# Reading a Two-Helix Minibinder Against a Single-Stranded DNA-Binding Protein

The target is a single-stranded DNA-binding protein from Chloroflexota, and the binder is a two-helix minibinder.

Target sequence: MLEVQLIGNLGQDPEARYTAEGALVVSFPVAATRRWTDRDGQKHEETTWVDVTTWGGLAEVCHQHLTKGRQVFVRGRPEVRAFTRKNGELGAALRVTAEEVIFLGGKPGEKGVQAEAAGEAAPTSADDIPF

Starting binder sequence: SDDLEELYYALLELFEDFMERMTERYRRAREAAREGGEEGRRRRRELEEAEAADRAFFRLYYDMMDYLEARL

The two are predicted to dock like this:
């Protein structure tokens, strides 16, 4: 079993569509931003974009309640696809099929809401996120 | 087919490239939001105009990826 967990903010409103079999699928990009200061006192910022996909009932809830900028916790199965860019450099696409999504800062008692995991530094508005 | 697989990987590259550009664009938006006056308002308007293009890109991307994955 390979599983990942991430906390980040939606880069775009979720996109909903249906498979040929009629199953609902909802996808959205999530920005996980890491900030640190190295030993020389220089500040660094690194953003990893993750393409999150949700299915069924989870997809329905995500589509109804999530919008660009919202902070979420995501747990799920990762997939990494490597490719060679036209300039010869290597690239990688990271996708996650979500098994759990928690809406951080959401109303108490909503289905799918766990104990909030957000720290004090977690972004809560568009002004605090890279998108 | 080889053509469909090639398109699939090209879309993965486009997605990553687009997200990296979005990161820089919205980093500039945060800086512009702290800047008052007409310059700040102008920069925010430019970013809002780009949002429609962003939505169109994601709609197309997911539709195309679904199409390709069903056939690969």
């Amino acid at each position: 079993m390979l599983e990942v967990q991430l906390i980040g903010n939606l880069g775009q409103d979720p996109e909903a569509r249906y498979t040929a079999e009629g199953a609902l699928v909802v996808s959205f990009p999530v920005a996980a931003t890491r900030r640190w200061t190295d030993r020389d006192g220089q500040k660094h910022e690194e953003t990893t974009w993750v393409d999150v996909t949700t299915w069924g009932g989870l997809a329905e809830v995500c589509h109804q309640h999530l919008t660009k900028g919202r902070q979420v916790f995501v747990r799920g199965r990762p997939e990494v696809r490597a490719f060679t860019r036209k300039n010869g450099e290597l690239g990688a696409a990271l996708r996650v099929t979500a098994e759990e999504v928690i809406f951080l800062g959401g109303k108490p008692g909503e289905k799918g809401v766990q104990a909030e995991a957000a720290g004090e530094a977690a972004p809560t508005s568009a002004d605090d996120i890279p998108f | 087919s080889d053509d469909l697989e090639e398109l699939y990987y090209a879309l993965l590259e486009l997605f990553e490239d687009f997200m990296e550009r979005m990161t820089e664009r919205y980093r500039r938006a945060r800086e512009a939001a702290r800047e008052g006056g007409e310059e700040g308002r102008r920069r925010r308007r430019e970013l809002e105009e780009a949002e429609a293009a962003d939505r169109a890109f994601f709609r197309l991307y997911y539709d195309m990826m679904d199409y390709l994955e069903a056939r690969l």

Every structure and binding effect described here comes from computation, not from measurement.

## 1. E13R/D66T

Model output for E13R/D66T: severely impaired binding to the target. The parent sequence stays as it is.

Both positions begin as acids facing target arginines. On helix 1, the binder's E13 packs on target F83 and R85 and forms a salt bridge with R85. On helix 2, the binder's D66 packs on target R17 and pairs with it in the same way. With both swaps in place, the model no longer settles on a trustworthy placement, so there are no new contacts to compare. A likely reason is charge: arginine at 13 would repel R85, while threonine at 66 has no charge to offer R17. The round cannot say which swap costs more.

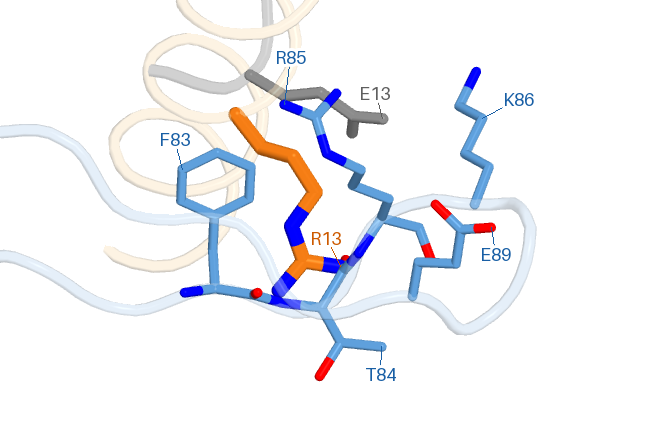
Close-up of E13R, laid onto the earlier design's pose, with the old side chain gray, the new one orange and target residues including F83 and R85 blue. In every panel, a dashed line is a polar contact in that particular model; the discussion ignores those that don't recur across predictions.

## 2. M19E/Y62W

In the event of M19E/Y62W, affinity for the target will probably increase. This double variant becomes the parent sequence.

Position 19, on helix 1, starts as a methionine packed on target P29 and W49, with its backbone hydrogen-bonded to W49. The glutamate keeps that backbone bond and the packing on W49 but gives up P29. Position 62, on helix 2, starts as a tyrosine that packs on target E15, R17, S27 and D51 and hydrogen-bonds to D51. The tryptophan loses the hydrogen bond and E15, keeps R17, S27 and D51, and adds R95.

The whole pose also shifts. The binder's E16 now reaches target G91, F18 reaches Q12 and M22 reaches P29, while E13 leaves F83 and F58 leaves Q12. Tryptophan's larger aromatic surface may suit the patch around R17 and R95, but the two swaps arrive together and the gain can't be assigned to either.

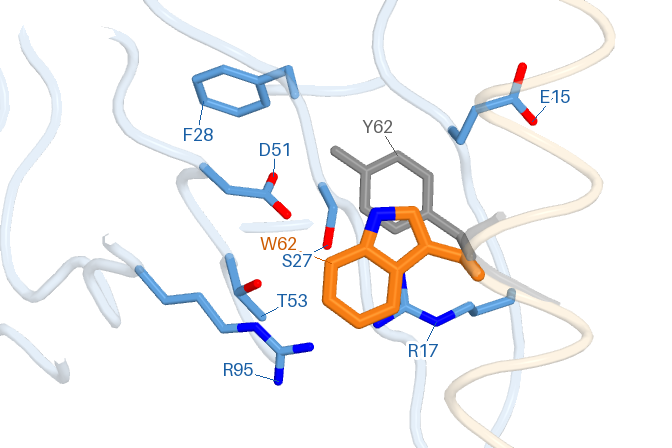
Close-up of Y62W, with target residues including R17, S27, D51 and R95.

## 3. E51Q/D54S

The E51Q/D54S variant is predicted to bind far less strongly. The parent sequence is unchanged.

Both residues lie near the start of helix 2. The binder's E51 packs on target K68 and forms a salt bridge with it, whereas D54 only grazes target Q12. After the swaps the model offers no placement it can stand behind. Glutamine is close to glutamate in size but carries no charge, so the lost attraction to K68 is a plausible part of the cost. The contribution of D54S remains unknown.

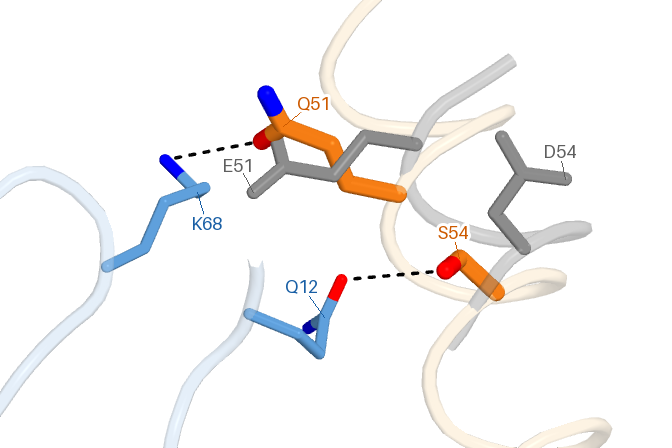
Close-up of E51Q and D54S, with target residues Q12 and K68.

## 4. F18Y/E69I

The F18Y/E69I variant, set against the running best, is predicted to be a much weaker binder of the target. It is not carried forward.

In the parent sequence, the binder's F18 on helix 1 packs on target Q12. Its E69, near the end of helix 2, forms salt bridges with target R81 and R95. The variant yields no dependable pose, so the fate of either contact can't be followed. Isoleucine has no charge with which to answer two arginines, which probably hurts. F18Y is a milder change, adding a hydroxyl group to the ring, but its share is not separated here.

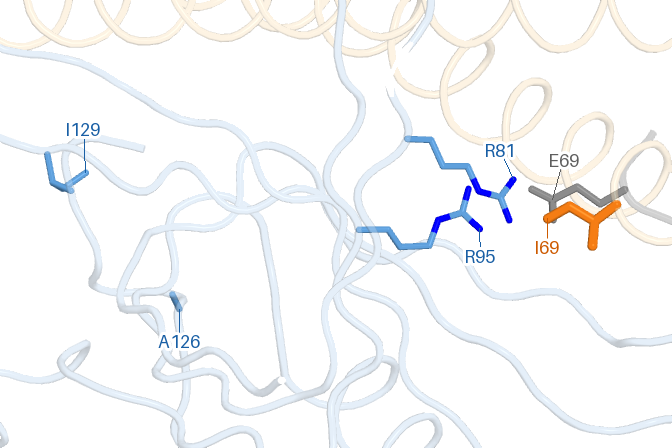
Close-up of E69I, with target residues including R81 and R95.

## 5. Y26L/F58N

Model output for Y26L/F58N: severely impaired binding to the target. The parent sequence stands.

The two positions differ greatly in how much they touch. The binder's Y26, on helix 1, makes only faint contact with target N9, T33 and R35. F58, on helix 2, packs on target E15, S27, F28 and P29. Once both are swapped, the model loses confidence in where the binder sits. Asparagine is small and polar, a poor replacement for an aromatic ring beside F28 and P29, so F58N is the more obvious suspect. That remains an inference, since Y26L was changed alongside it.

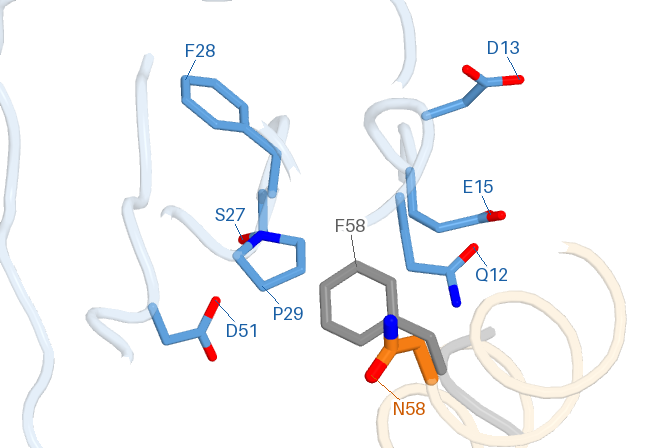
Close-up of F58N, laid onto the earlier design's pose, with target residues including E15, S27, F28 and P29.

## 6. E24G

In the event of E24G, affinity for the target will probably decrease. The parent sequence carries on.

This is a single swap, so the predicted effect belongs to position 24 alone. It sits on helix 1, where neither the glutamate nor the glycine has a steady contact with the target. The contacts therefore don't explain the result. One possibility lies within the binder: glycine has no side chain and makes a helix more flexible, which could leave the neighboring contact residues less well held.

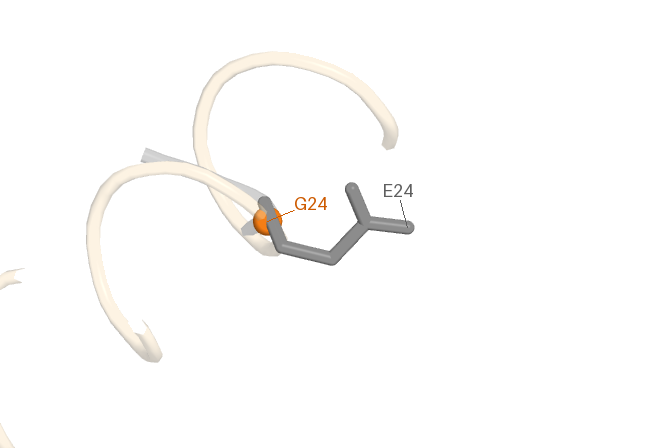
Close-up of E24G, where no target residue is close enough to be drawn.

## 7. E51D/E69L

The E51D/E69L variant is predicted to bind less strongly. The parent sequence is kept.

Both helix 2 positions have been seen before, now with different replacements. At 51, aspartate retains the packing and salt bridge with target K68 and adds a hydrogen bond to target Q12. At 69, leucine gives up the salt bridges with target R81 and R95 and merely brushes R95. Elsewhere, the binder's L12 gains packing on target A93. Since the acid at 51 still does its job, the lost charge at 69 is the likelier cause, although the shorter side chain at 51 can't be cleared.

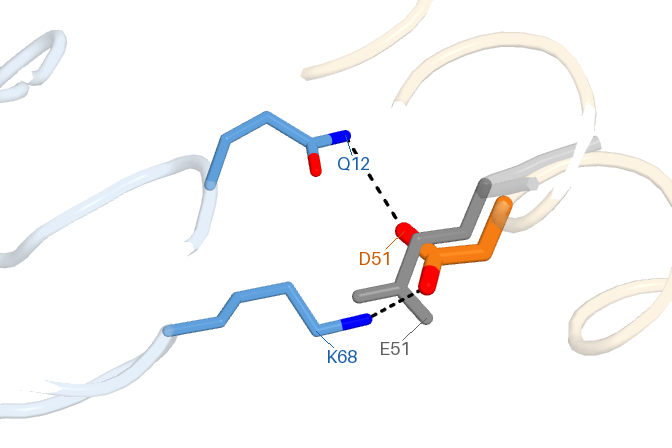
Close-up of E51D, with target residues Q12 and K68.

## 8. M65Q

The M65Q variant, set against the running best, is predicted to be a much weaker binder of the target. The parent sequence remains in place.

The swap stands alone, on helix 2. The binder's M65 has only a glancing contact with target R95, yet with glutamine there the model finds no reliable pose. So slight a contact hardly accounts for so large a predicted loss. Methionine is nonpolar and glutamine polar, so the swap may instead disturb packing between the binder's own helices, though the contacts listed for the target can't confirm this.

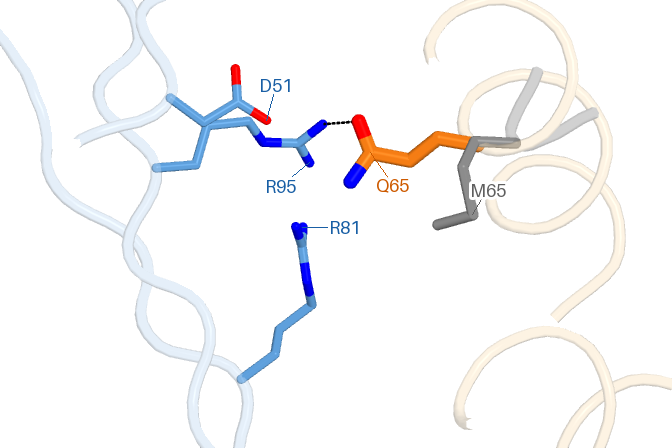
Close-up of M65Q, with target residues D51, R81 and R95.

## 9. L14A/Y26A

Model output for L14A/Y26A: improved binding to the target. The variant becomes the parent sequence.

Both swaps trim helix 1. The binder's L14 has no steady contact with the target, and neither does A14. At 26, the tyrosine's faint touches on target N9, T33 and R35 give way to an alanine packed on target F131. The binder's R30 also gains a hydrogen bond to the backbone of F131.

There are losses too: E13 drops its salt bridge with target R85, and E16 lets go of G91 and the backbone of A92. The smaller side chain at 26 may allow a closer approach to F131, but the contact changes are mixed and the two swaps are not separated.

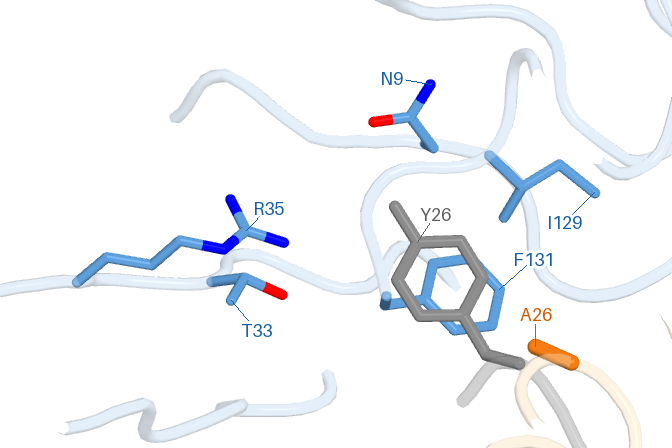
Close-up of Y26A, with target residues including N9, T33, R35 and F131.

## 10. R55N/F58L

In the event of R55N/F58L, affinity for the target will probably decrease. The parent sequence is retained.

On helix 2, the binder's R55 packs on target Q12, and N55 only skims Q12 and E15. F58 packs on target E15, S27, F28 and P29, while L58 keeps just P29 and picks up Q12. The binder's E13 and E16 recover their contacts with R85, G91 and the backbone of A92, but R30 loses the backbone of F131 and W62 loses R95. Leucine is nonpolar like phenylalanine but lacks the flat ring, which may be why it covers less of this patch. The shorter side chain at 55 could contribute as well.

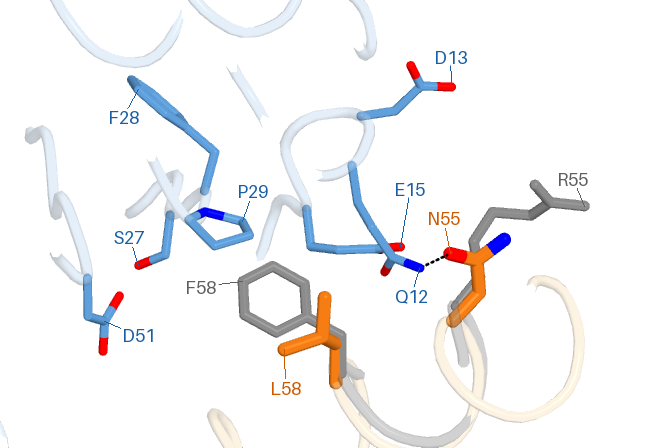
Close-up of R55N and F58L, with target residues including Q12, E15, S27, F28 and P29.

## 11. A26Y/W62Y

The A26Y/W62Y variant is predicted to bind less strongly. The parent sequence holds.

This round restores the starting residues at two positions. The binder's Y26 packs on target P130 and F131, where A26 had only F131. Y62 regains the hydrogen bond to target D51 and the packing on E15, but loses R95. The hydrogen bond from R30 to the backbone of F131 also disappears. Local contacts at both positions look as rich as before, so counting them doesn't explain the result. Tyrosine's smaller aromatic surface at 62 may matter, but the swap at 26 is equally open to blame.

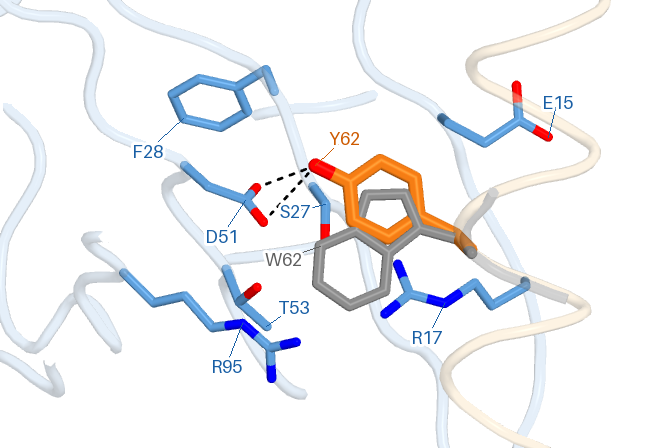
Close-up of W62Y, with target residues including E15, R17, D51 and R95.

## 12. D63A

The D63A variant, set against the running best, is predicted to be a stronger binder of the target. It becomes the parent sequence.

Position 63 is on helix 2 and has no steady contact with the target before or after this single swap. The changes appear elsewhere. The binder's L12 now packs on target R81, E13 recovers its salt bridge with R85, and E16 returns to G91. In exchange, A26 and R30 lose their contacts with F131. How a residue with no target contact brings this about is not shown. Alanine is small, uncharged and comfortable in a helix, so a better-settled helix 2 is one possible reason.

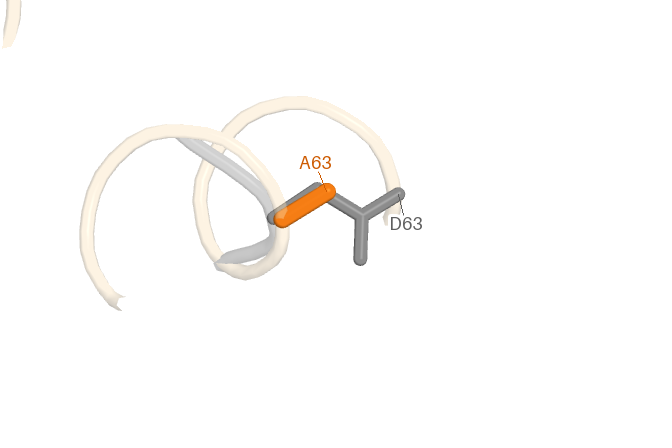
Close-up of D63A, where no target residue is close enough to be drawn.

## 13. F15W/E19M

Model output for F15W/E19M: severely impaired binding to the target. The parent sequence is not replaced.

Both swaps are on helix 1. The binder's F15 packs on target D51, and W15 keeps that contact while adding P29. M19 keeps both the backbone hydrogen bond to target W49 and the packing on it. F18 gains Q12 and A26 gains F131, while L12 loses R81 and R55 loses Q12. These modest changes don't account for so large a predicted drop. Tryptophan's extra bulk at 15 may strain the fit, but the pair leaves that unresolved.

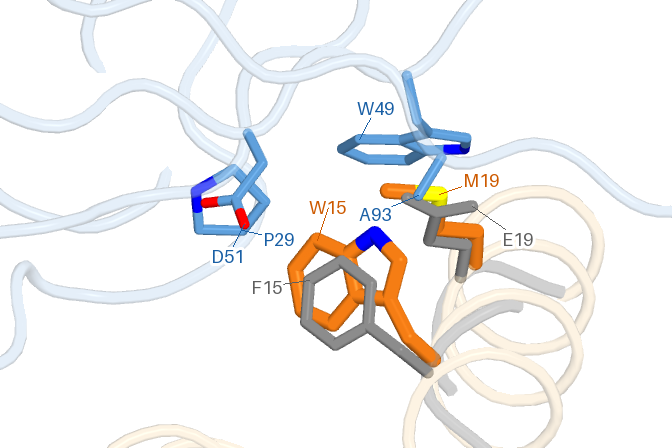
Close-up of F15W and E19M, with target residues P29, W49, D51 and A93.

## 14. E19M

In the event of E19M, affinity for the target will probably decrease. The parent sequence stays.

Here the swap at 19 is isolated. Methionine makes the same contacts with target W49 as glutamate: the backbone hydrogen bond and the packing. The visible differences are at a distance, where the binder's L12 loses target R81 and R55 loses Q12. The contacts at 19 thus don't explain the preference for glutamate. Its charge and polarity may suit a partly exposed site better than a nonpolar side chain does.

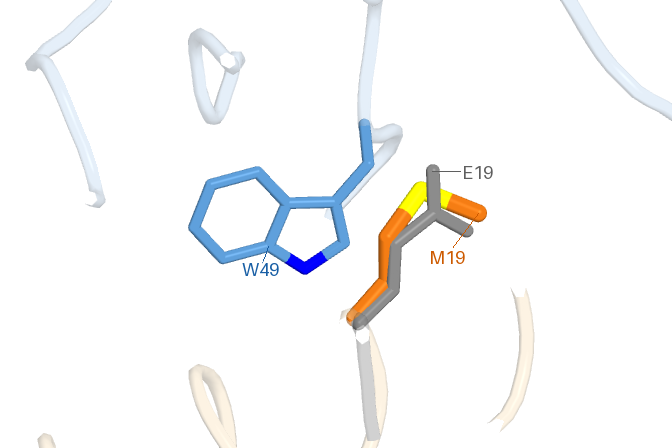
Close-up of E19M, with target residue W49.

## 15. E6R/F15W

The E6R/F15W variant is predicted to bind less strongly. The parent sequence is left alone.

Position 6, near the start of helix 1, has no steady target contact as glutamate or as arginine. W15 again holds target D51 and adds P29. Around them, the binder's Y8 and L12 both lose their packing on target R81, and R55 loses Q12. The larger ring at 15 may gain its local contact by unsettling its neighbors, although E6R, which reverses a charge, could also be responsible.

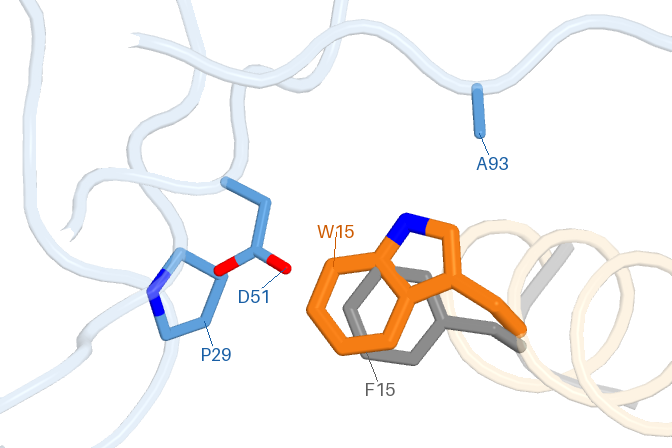
Close-up of F15W, with target residues P29, D51 and A93.

## 16. E16N/E19M

The E16N/E19M variant, set against the running best, is predicted to be a much weaker binder of the target. The parent sequence is unchanged.

The binder's E16, on helix 1, packs on target F83 and G91, forms a salt bridge with R85 and hydrogen-bonds to the backbone of A92. N16 keeps F83 and the bond to A92 but loses G91 and the salt bridge. M19 regains P29 yet loses its backbone hydrogen bond to W49. Y9, M22 and E51 also lose packing on F83, P29 and K68, while E20 gains a salt bridge with R85. E19M alone has a smaller predicted cost, so E16N probably adds to the damage, plausibly through its missing charge.

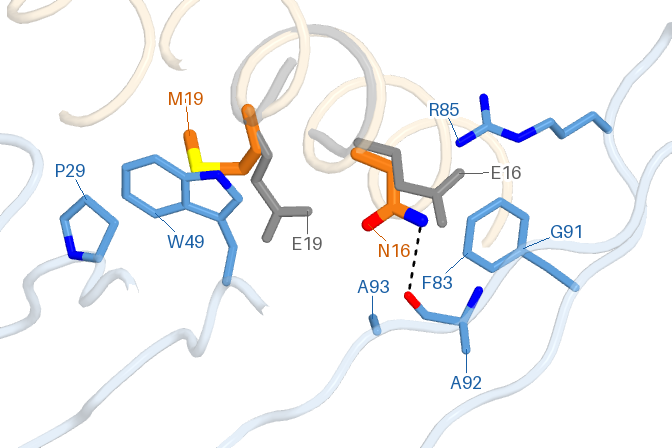
Close-up of E16N and E19M, with target residues including P29, W49, F83, R85, G91 and A92.

## The resulting design

The best design of the series is the D63A variant from round 12, which carries M19E, L14A, Y26A, Y62W and D63A relative to the start. It is predicted to bind far more strongly than the starting sequence, with a confident modelled interface.

Final binder sequence: SDDLEELYYALLEAFEDFEERMTERARRAREAAREGGEEGRRRRRELEEAEAADRAFFRLYWAMMDYLEARL

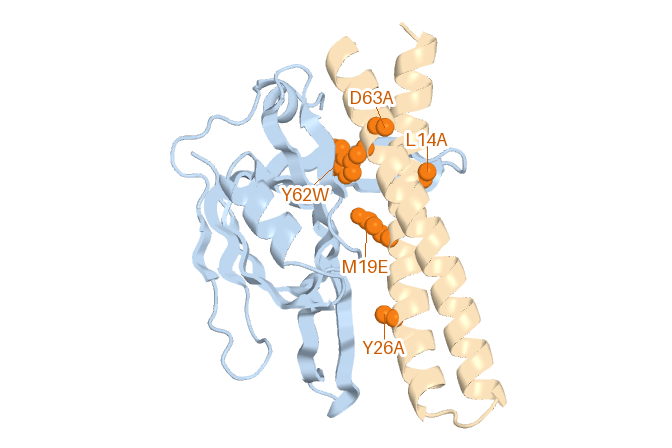
The whole final complex, with the target pale blue, the binder pale orange and the side chains that differ from the start shown as orange spheres.

## What this target wants from a binder

The predictions favor a binder that answers the target's basic residues with acids. Positions 13, 16 and 17 face R85, position 51 faces K68, position 66 faces R17, and position 69 faces R95. Removing the charge at 13, 16, 51, 66 or 69 always accompanies a predicted loss, though always with a second swap. Position 17 is untested. So is R59, which offers the opposite charge to target E15.

Between these charges, the predictions favor aromatic packing. Phenylalanine at 58 covers E15, S27, F28 and P29, and neither asparagine nor leucine is favored there, though each was tried with a second swap. Tryptophan at 62 lies across R17, S27, D51 and R95 and is preferred over tyrosine in both directions, but never in isolation. Phenylalanine at 15 looks better than tryptophan, again only in paired swaps. Y8 on R81, Y9 on F83 and L12 on both are never swapped, so their value is untested.

Position 19 is the clearest contact-site lesson: tested alone, glutamate is predicted to be better than methionine beside W49, for reasons the contacts don't reveal. At 26, alanine appears in the favored designs, but always through paired swaps.

Residues away from the main contacts matter too. In single swaps, the predictions favor alanine over aspartate at 63, glutamate over glycine at 24, and methionine over glutamine at 65. They therefore advise against stripping acids from the arginine-facing side, shrinking the aromatic at 58, or treating a position as free to change merely because it doesn't touch the target.